Editing a helical minibinder against a Solanaceae replication protein A subunit

The starting design is a 92-residue minibinder with three helices, and the prediction finds no settled way for it to sit on its target. That target is the replication protein A 70 kDa DNA-binding subunit B-like protein from Solanaceae, or possibly one domain of it. All structures and binding effects described here are computed, and none has been measured.

Target sequence: MGERLTINMITPNAEEWTCKIQVIDKSRPKDNKEKTKKYQLMTLQDEEENQVQAIMFNADITHFEDLFDPFHTYLVSVAQVKESSYLYANPLNKFIWIIDRSTIVEPIEKATPPEDPLPRQRG

Starting binder sequence: MDDDDDDDERSARRRRRRRRFEDYLRRMFEYIQEIRRNGPGSESYRRYLRAAFDLYEEFEDEFENEDLDEDEYVEYAQLNFFRLYLRRLERQ

Structure prediction before any mutation:
């Protein structure tokens, strides 16, 4: 699916990227006051220990509910990347990922690491 | 719905949320600076860390009680970074 990048190489301008991440934290879904919108936050970490926040909204939360298990590892491709509002605080990183239905997420099942990968389509 | 004519009120509430958010962030940053100055072994570190968690919870409660626009969810969702950052400081 594109070049394998680390979190710190992924910017809003990056196109067709894939990143290997572990889910470090997954908050419970939260609703707005009127119960018309729902959001869910996660913190993802790559192999170099770079971290990024990811957010899902509404039906995307349900779509991915069986993925992004805490402390499990995934290949994530082409999430939407936005620059965070770090002007107000000293955040851990400058970007946030928005995970939606166009984002490709593939679990990594490992008994042995990286020497397994053949070109493979994930469903 | 009979609230179609309250765009001015919604804009005013959005501006008030922004001012409160910015004030909250300033206070949080001050607590974080104090935490970092005191080192993990000190009682001051623990006291400021607890104060920072209490401040985060106060803002999170207000955040969940607001009807935010979508762009506000993206920007304000970064408050979760503060929670995670504070938890990392708590564990060192």
């Amino acid at each position: 699916m594109g070049e394998r990048l680390t979190i710190n190489m992924i910017t809003p301008n990056a196109e067709e990227w894939t990143c290997k991440i572990q889910v470090i934290d997954k908050s419970r879904p939260k609703d707005n006051k009127e119960k018309t919108k729902k959001y869910q936050l996660m913190t993802l970490q790559d192999e170099e220990e770079n971290q990024v926040q990811a957010i899902m909204f509404n039906a995307d939360i349900t779509h991915f509910e069986d993925l992004f298990d805490p402390f499990h590892t995934y290949l994530v491709s082409v999430a939407q990347v936005k620059e965070s509002s770090y002007l107000y605080a000293n955040p851990l990183n400058k970007f946030i990922w928005i995970i939606d239905r166009s984002t490709i997420v593939e679990p990594i099942e490992k008994a042995t690491p990286p020497e397994d990968p053949l070109p493979r389509q994930r469903g | 719905m009979d609230d179609d004519d309250d765009d001015d009120e919604r804009s005013a509430r959005r501006r008030r949320r922004r001012r409160r958010f910015e004030d909250y962030l300033r206070r949080m940053f001050e607590y974080i600076q104090e935490i970092r100055r005191n080192g993990p072994g000190s009682e001051s570190y623990r006291r400021y860390l607890r104060a920072a968690f209490d401040l985060y919870e106060e803002f999170e409660d207000e955040f969940e009680n607001e009807d935010l626009d979508e762009d506000e969810y993206v920007e304000y969702a970064q408050l979760n970074f503060f929670r995670l950052y504070l938890r990392r400081l708590e564990r060192q």

Every edit is in the binder, and each mutant is compared with the parent sequence, meaning the best design up to that point.

1. D67A has a negative predicted effect. It removes a carboxylate from the loop between the binder's second and third helices. Neither version docks reliably, so there are no contacts to explain the result. The starting design remains the parent sequence.

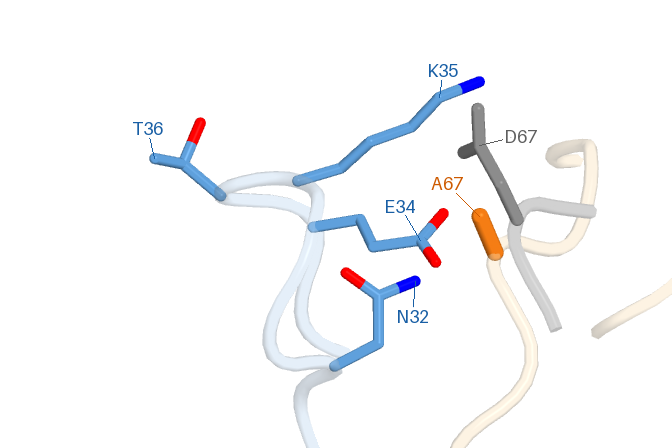
D67A near target Asn32, Glu34, Lys35 and Thr36, with the old side chain in gray, the new one in orange and target residues in blue. Each close-up shows one of several predicted models, with close polar atoms joined by dashes; the description keeps to bonds found in a majority of the models.

2. F21E is roughly neutral in the prediction. An aromatic ring in the first helix becomes an acid, but the binder's placement is uncertain both before and after, so this says little about what the position needs. The edit is not kept.

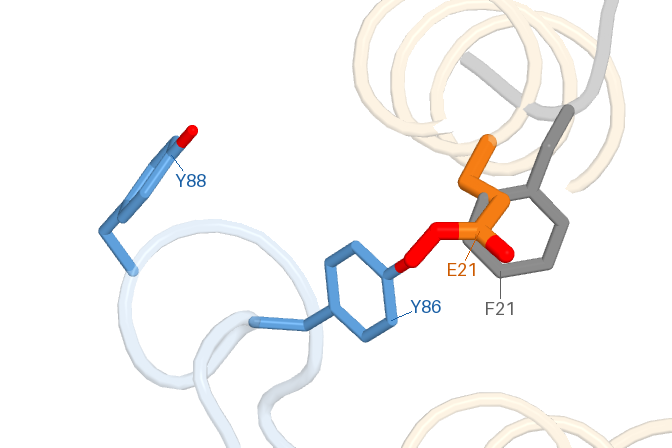
F21E with target Tyr86 and Tyr88.

3. With L25F+R36V+E70A+Y73F, the modelled interface deteriorates. These edits make the first and third helices more hydrophobic, removing charges and a hydroxyl. No dependable docking emerges, and the loss cannot be assigned to any one edit. All are dropped.

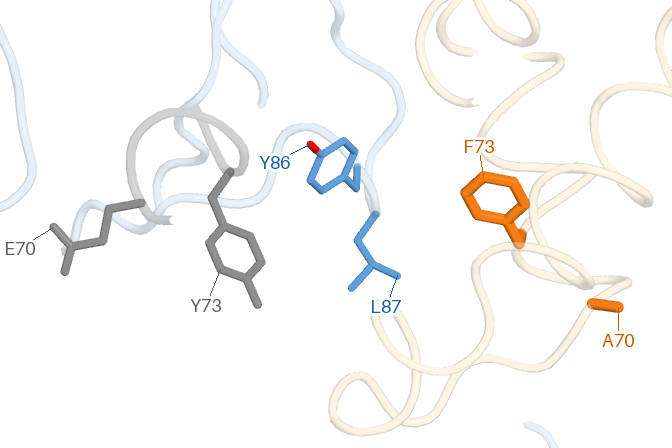
E70A+Y73F near target Tyr86 and Leu87, with the old binder overlaid on the new pose.

4. For Y73Q, the predicted effect is negative. A flexible amide replaces an aromatic ring in the third helix. The binder still has no defined position on the target, which leaves the cause open, and it keeps Tyr73.

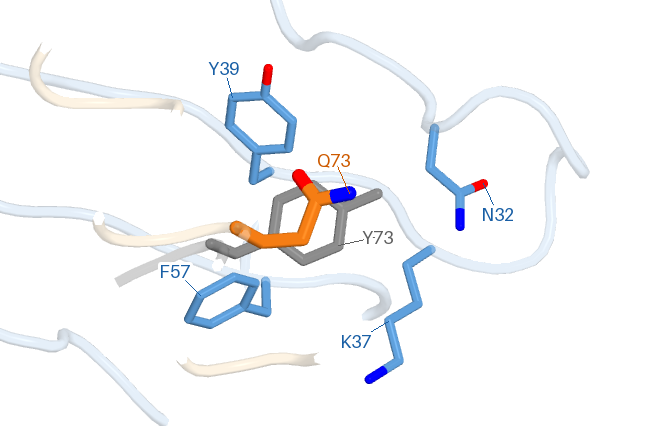
Y73Q with target Asn32, Lys37, Tyr39 and Phe57.

5. F82W improves the modelled interface greatly. The binder now docks in a well-defined way, with Trp82 in its third helix hydrogen bonding to the backbone of target Ala89 and resting against target Pro91. Tryptophan offers a ring NH that phenylalanine lacks, along with a broader face for the proline, and this plausibly helps settle the orientation. The mutant becomes the parent sequence.

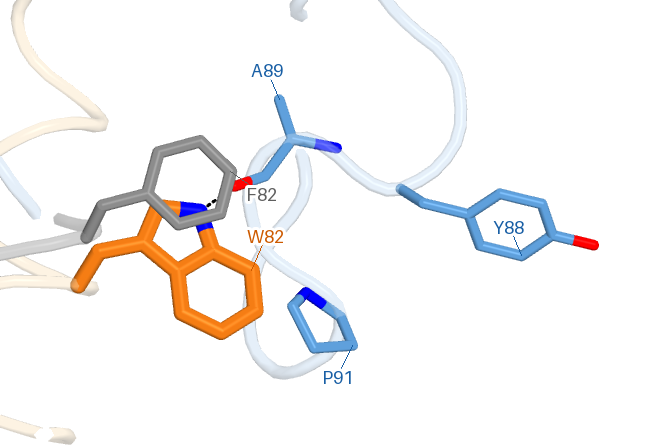
F82W with target Tyr88, Ala89 and Pro91.

6. F81Q makes the modelled interface deteriorate. In the third helix, binder Phe81 lies against target Gln53 and the loop residues Asn90, Pro91 and Leu92. Glutamine keeps the Gln53 contact but trades the others for target Asn93, Ile96 and a hydrogen bond to the Phe95 backbone. Contacts shift elsewhere too, with binder Val74 leaving target Phe57. The new hydrogen bond apparently cannot make up for a ring covering the loop, and the edit is discarded.

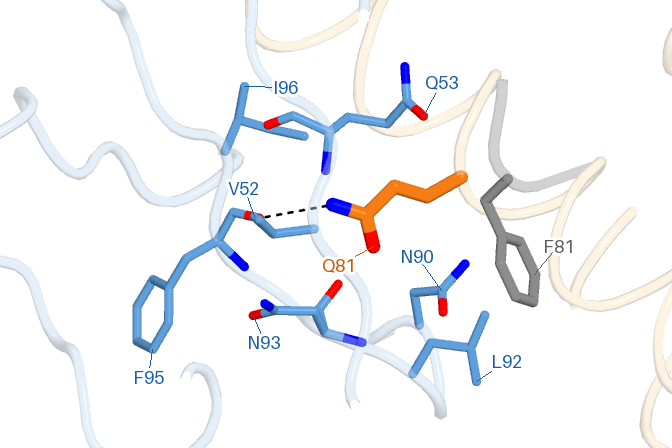
F81Q among target Gln53, Asn90, Leu92, Asn93, Phe95 and Ile96.

7. D67K+L68E+N80Y+R88I has a strongly negative predicted effect. In the parent sequence, binder Asp67 hydrogen bonds to target Asn32 and the backbone of Lys33 and Glu34. The binder's Leu68 backbone bonds to target Lys37, its Asn80 touches target Leu41, and its Arg88 has no lasting partner. The mutant no longer docks reliably. Lysine might look attractive beside target Glu34, but it cannot accept hydrogen bonds as aspartate does, and a bulky Tyr80 could crowd the binder's contact face. Neither idea is tested separately, and the set is dropped.

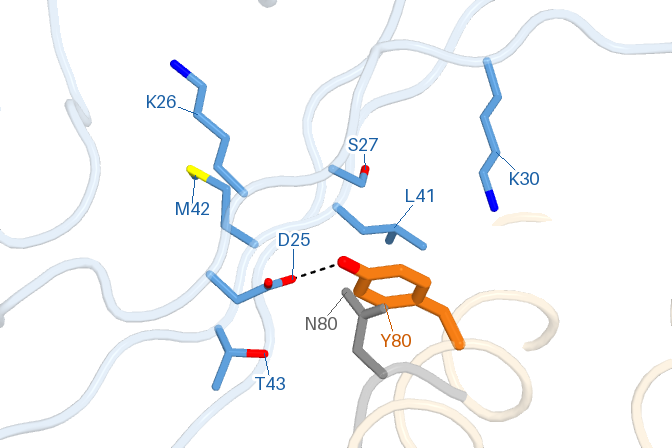
N80Y with target Asp25, Ser27, Lys30, Leu41 and Thr43.

8. M1S leaves the modelled interface essentially unchanged. Neither methionine nor serine at the binder's N terminus makes a persistent contact with the target, which fits the result. The binder keeps Met1.

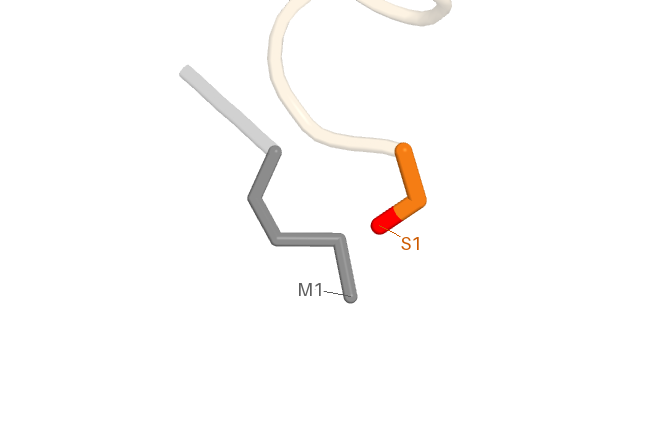
M1S, with no target residue near enough to be drawn.

9. With F63M+F81Y+W82N+R88L, the predicted effect is positive. Binder Tyr81 keeps a ring against target Asn90, Pro91 and Leu92, though it loses Gln53. Binder Met63, in the second helix, gives up phenylalanine's contact with target Tyr39, and binder Asn82 only grazes target Ala89, without tryptophan's hydrogen bond or proline packing. Binder position 88 still has no steady partner, and binder Arg18 leaves target Tyr86. These losses do not explain the gain, and no single edit can be credited. The whole set enters the parent sequence, showing that tryptophan is dispensable in this combination.

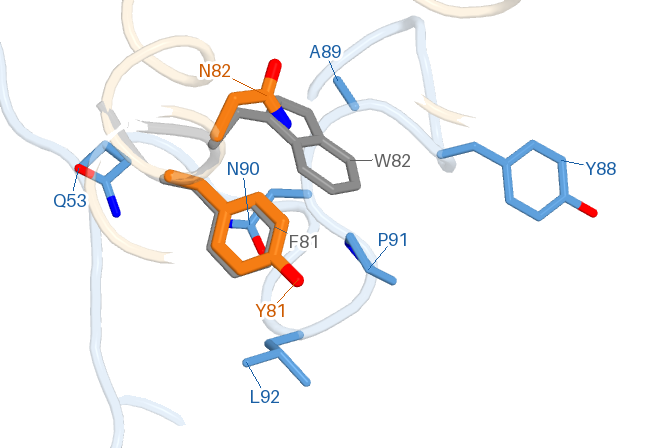
F81Y+W82N with target Gln53 and the stretch from Tyr88 to Leu92.

10. L25H improves the modelled interface. Leucine in the first helix touches target Tyr86 and Ala89, and histidine keeps both while also reaching Tyr88. A flat, polar ring seems well suited to these loop tyrosines. Elsewhere, binder Arg18 returns to target Tyr86, and binder Tyr73 and Tyr76 pick up target Asn32 and Tyr39, respectively, although a backbone hydrogen bond between binder Glu66 and target Lys33 disappears. The edit is carried forward.

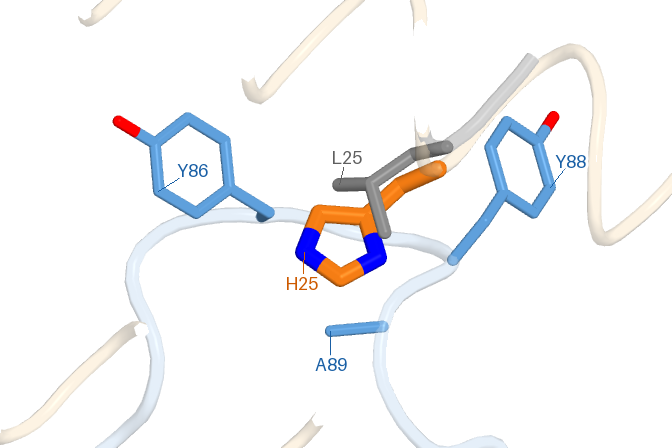
L25H with target Tyr86, Tyr88 and Ala89.

11. With Y81E, the modelled interface deteriorates sharply. Tyrosine covers target Asn90, Pro91 and Leu92, whereas glutamate touches only Gln53. Nearby, binder Gln78 loses its contact with target Ala89 and its hydrogen bond to Asn90. A charged side chain is probably a poor partner for the nonpolar proline and leucine, and a new hydrogen bond from binder Asn80 to target Gln53 does not rescue it. The binder keeps Tyr81.

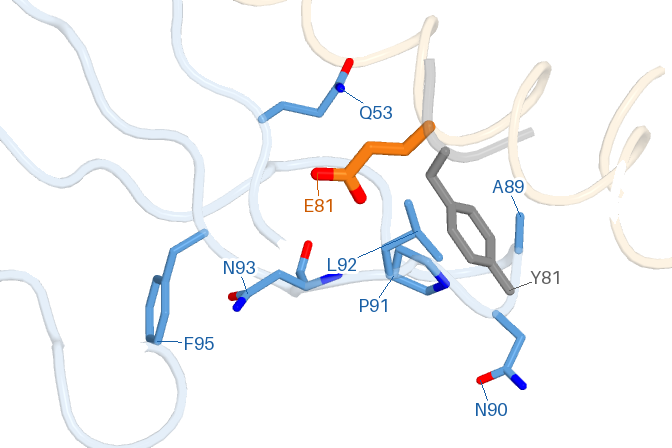
Y81E with target Gln53, Ala89, Asn90, Pro91 and Leu92.

12. The predicted effect of H25N is strongly negative. Asparagine still reaches target Tyr86 and Tyr88 but loses Ala89, which both leucine and histidine touch. Binder Gln78 also leaves that alanine, and binder Tyr73 leaves target Asn32. Polarity alone thus seems insufficient, and the smaller amide may simply fail to fill the site. His25 stays in the parent sequence.

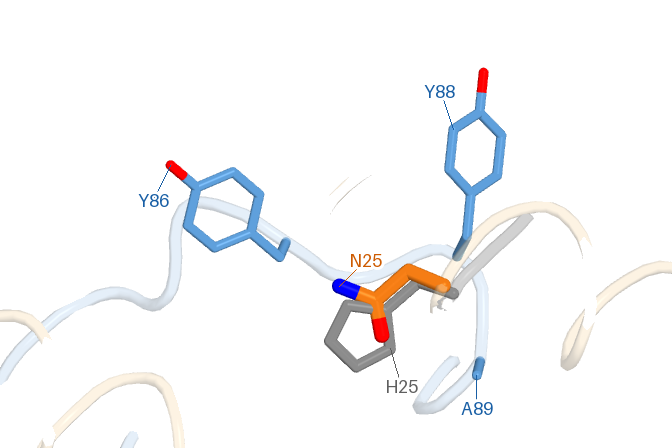
H25N beside target Tyr86, Tyr88 and Ala89.

13. R18L+E66Y+E70R+Y73H causes a large deterioration in the modelled interface. Beforehand, binder Arg18 lies on target Tyr86, binder Glu66 brushes target Lys33, and binder Glu70 meets target Phe57. Binder Tyr73 sits among target Asn32, Lys37, Tyr39 and Phe57. Afterwards, the binder has no trustworthy placement. Shrinking the ring and reversing a charge near target lysines could both contribute, but the edits cannot be separated. None is retained.

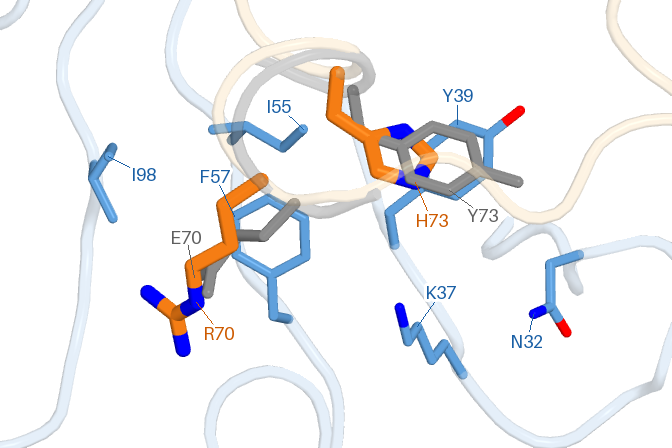
E70R+Y73H with target Asn32, Lys37, Tyr39 and Phe57.

14. E75D+Q78I+R83S+L84A, all in the third helix, has a large negative predicted effect. Binder Asp75 preserves glutamate's hydrogen bonds to target Ser84 and Ser85. Binder Ile78 still touches target Ile96 but cannot reproduce glutamine's hydrogen bonds to Asn90 and the Asn93 backbone. R83S removes a salt bridge to target Asp25, while L84A gives up packing against target Asp25 and Thr43 for a faint touch on Leu92. Any of these losses could matter, and the parent sequence stands.

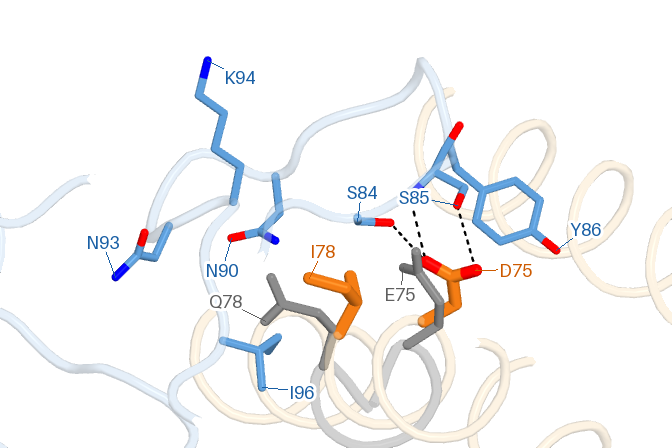
E75D+Q78I with target Ser84, Ser85, Tyr86, Asn90, Asn93 and Ile96.

15. L68M makes little difference to the modelled interface. Leucine in this binder loop only skims target Lys37. With methionine, the backbone hydrogen bonds to that lysine, and binder Glu66 regains its backbone bond to target Lys33. Neither bond uses the new side chain, and the edit is not adopted.

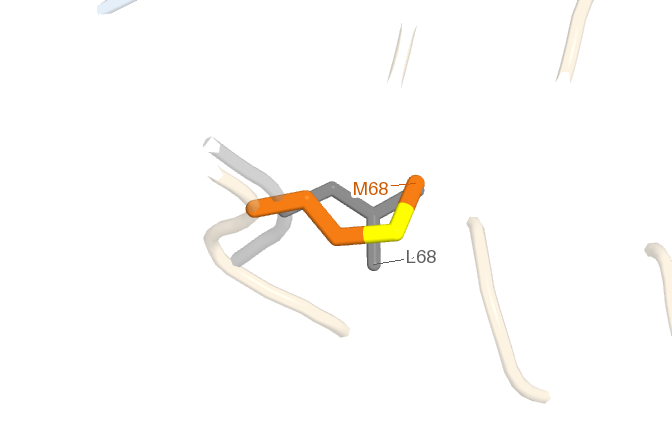
L68M, with no target residue within drawing distance.

16. For F29Y, the predicted effect is about neutral. Phenylalanine in the first helix contacts target Tyr88, and tyrosine extends to Pro91 as well. However, binder His25 loses its own contact with target Tyr88, so the changes may offset each other. The binder keeps Phe29.

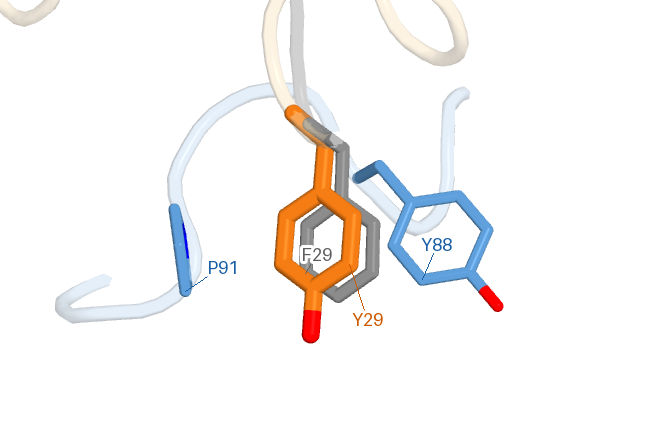
F29Y with target Tyr88 and Pro91.

17. E64L makes the modelled interface deteriorate severely. Glutamate in the second helix forms a salt bridge with target Lys30, whereas leucine makes only glancing contact with target Lys33 and Tyr39. Other contacts rearrange, including the loss of binder Asp67's hydrogen bond to the target Glu34 backbone. The charge pair probably helps hold this edge of the interface in place, a job leucine cannot do. Glu64 stays in the binder.

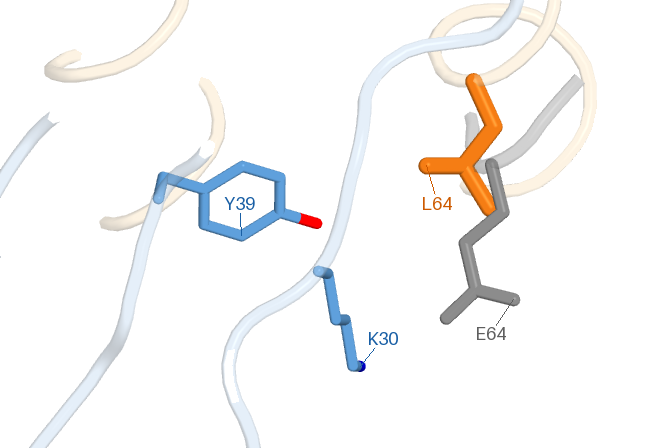
E64L with target Lys30 and Tyr39.

18. Y81W has a strongly negative predicted effect. Tyrosine fits against target Asn90, Pro91 and Leu92, but with tryptophan the binder loses its defined docking altogether. There are no reliable new contacts to inspect, though the fused rings may be too large for a site that accepts phenylalanine and tyrosine. The edit is rejected.

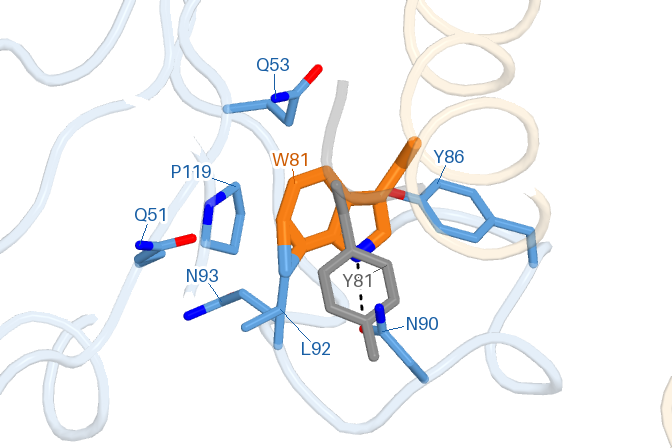
Y81W with target Gln51, Gln53, Asn90, Leu92 and Asn93.

19. With F21V, the modelled interface deteriorates greatly. Binder Phe21 rests on target Tyr86, while the shorter valine finds no steady partner. Binder His25 also loses target Ala89, and binder Asp67 loses target Glu34. The ring likely supports the docked arrangement, which could explain why F21E was neutral in a design that had no settled docking to lose. Valine's weak preference for helices may add to the cost. The parent sequence is unchanged.

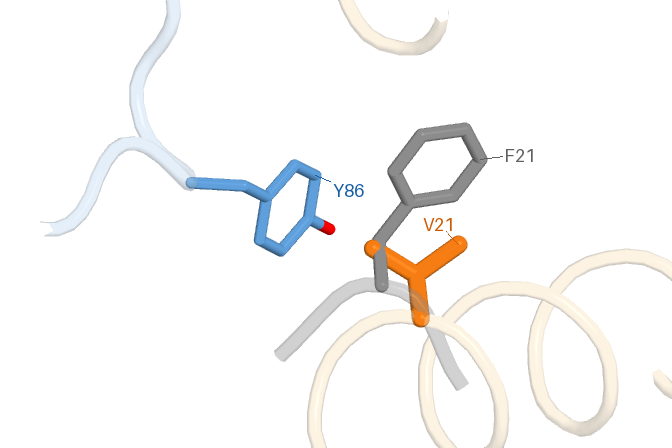
F21V with target Tyr86.

The best design overall is mutant 10, whose modelled interface is confidently placed and far better than that of the start. Its net edits are L25H+F63M+F81Y+F82N+R88L.

Final binder sequence: MDDDDDDDERSARRRRRRRRFEDYHRRMFEYIQEIRRNGPGSESYRRYLRAAFDLYEEFEDEMENEDLDEDEYVEYAQLNYNRLYLRLLERQ

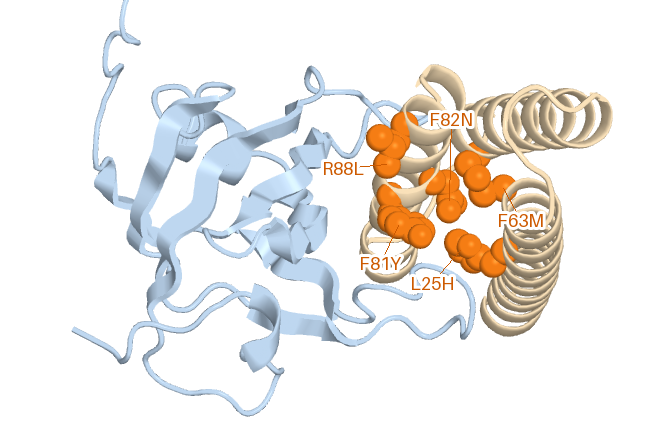
The whole final complex, with the target in pale blue, the binder in pale orange and side chains that differ from the start as orange spheres.

For this target, the predictions favor a binder that covers the loop from Tyr86 to Leu92 with rings of suitable size. The clearest evidence is for phenylalanine at binder position 21, histidine at 25, and tyrosine or phenylalanine at 81. They also favor an acid at binder position 64, paired with target Lys30, and an unbroken set of contacts along the third helix.

Support for the remaining positions is less direct, coming mostly from contacts and grouped edits. The modelled binder uses aromatic Tyr73 against target Tyr39 and Phe57, and the hydrogen-bonding side chains Asp67, Glu75 and Gln78 against target loops. Its basic Arg83 and nonpolar Leu84 both sit by target Asp25.

The predictions argue against shrinking binder positions 21 or 25 to valine or asparagine, respectively, making 64 hydrophobic, or putting glutamine, glutamate or tryptophan at 81. Extra hydrogen bonds at the periphery are not expected to compensate for losing the ring packing or the salt bridge to target Lys30.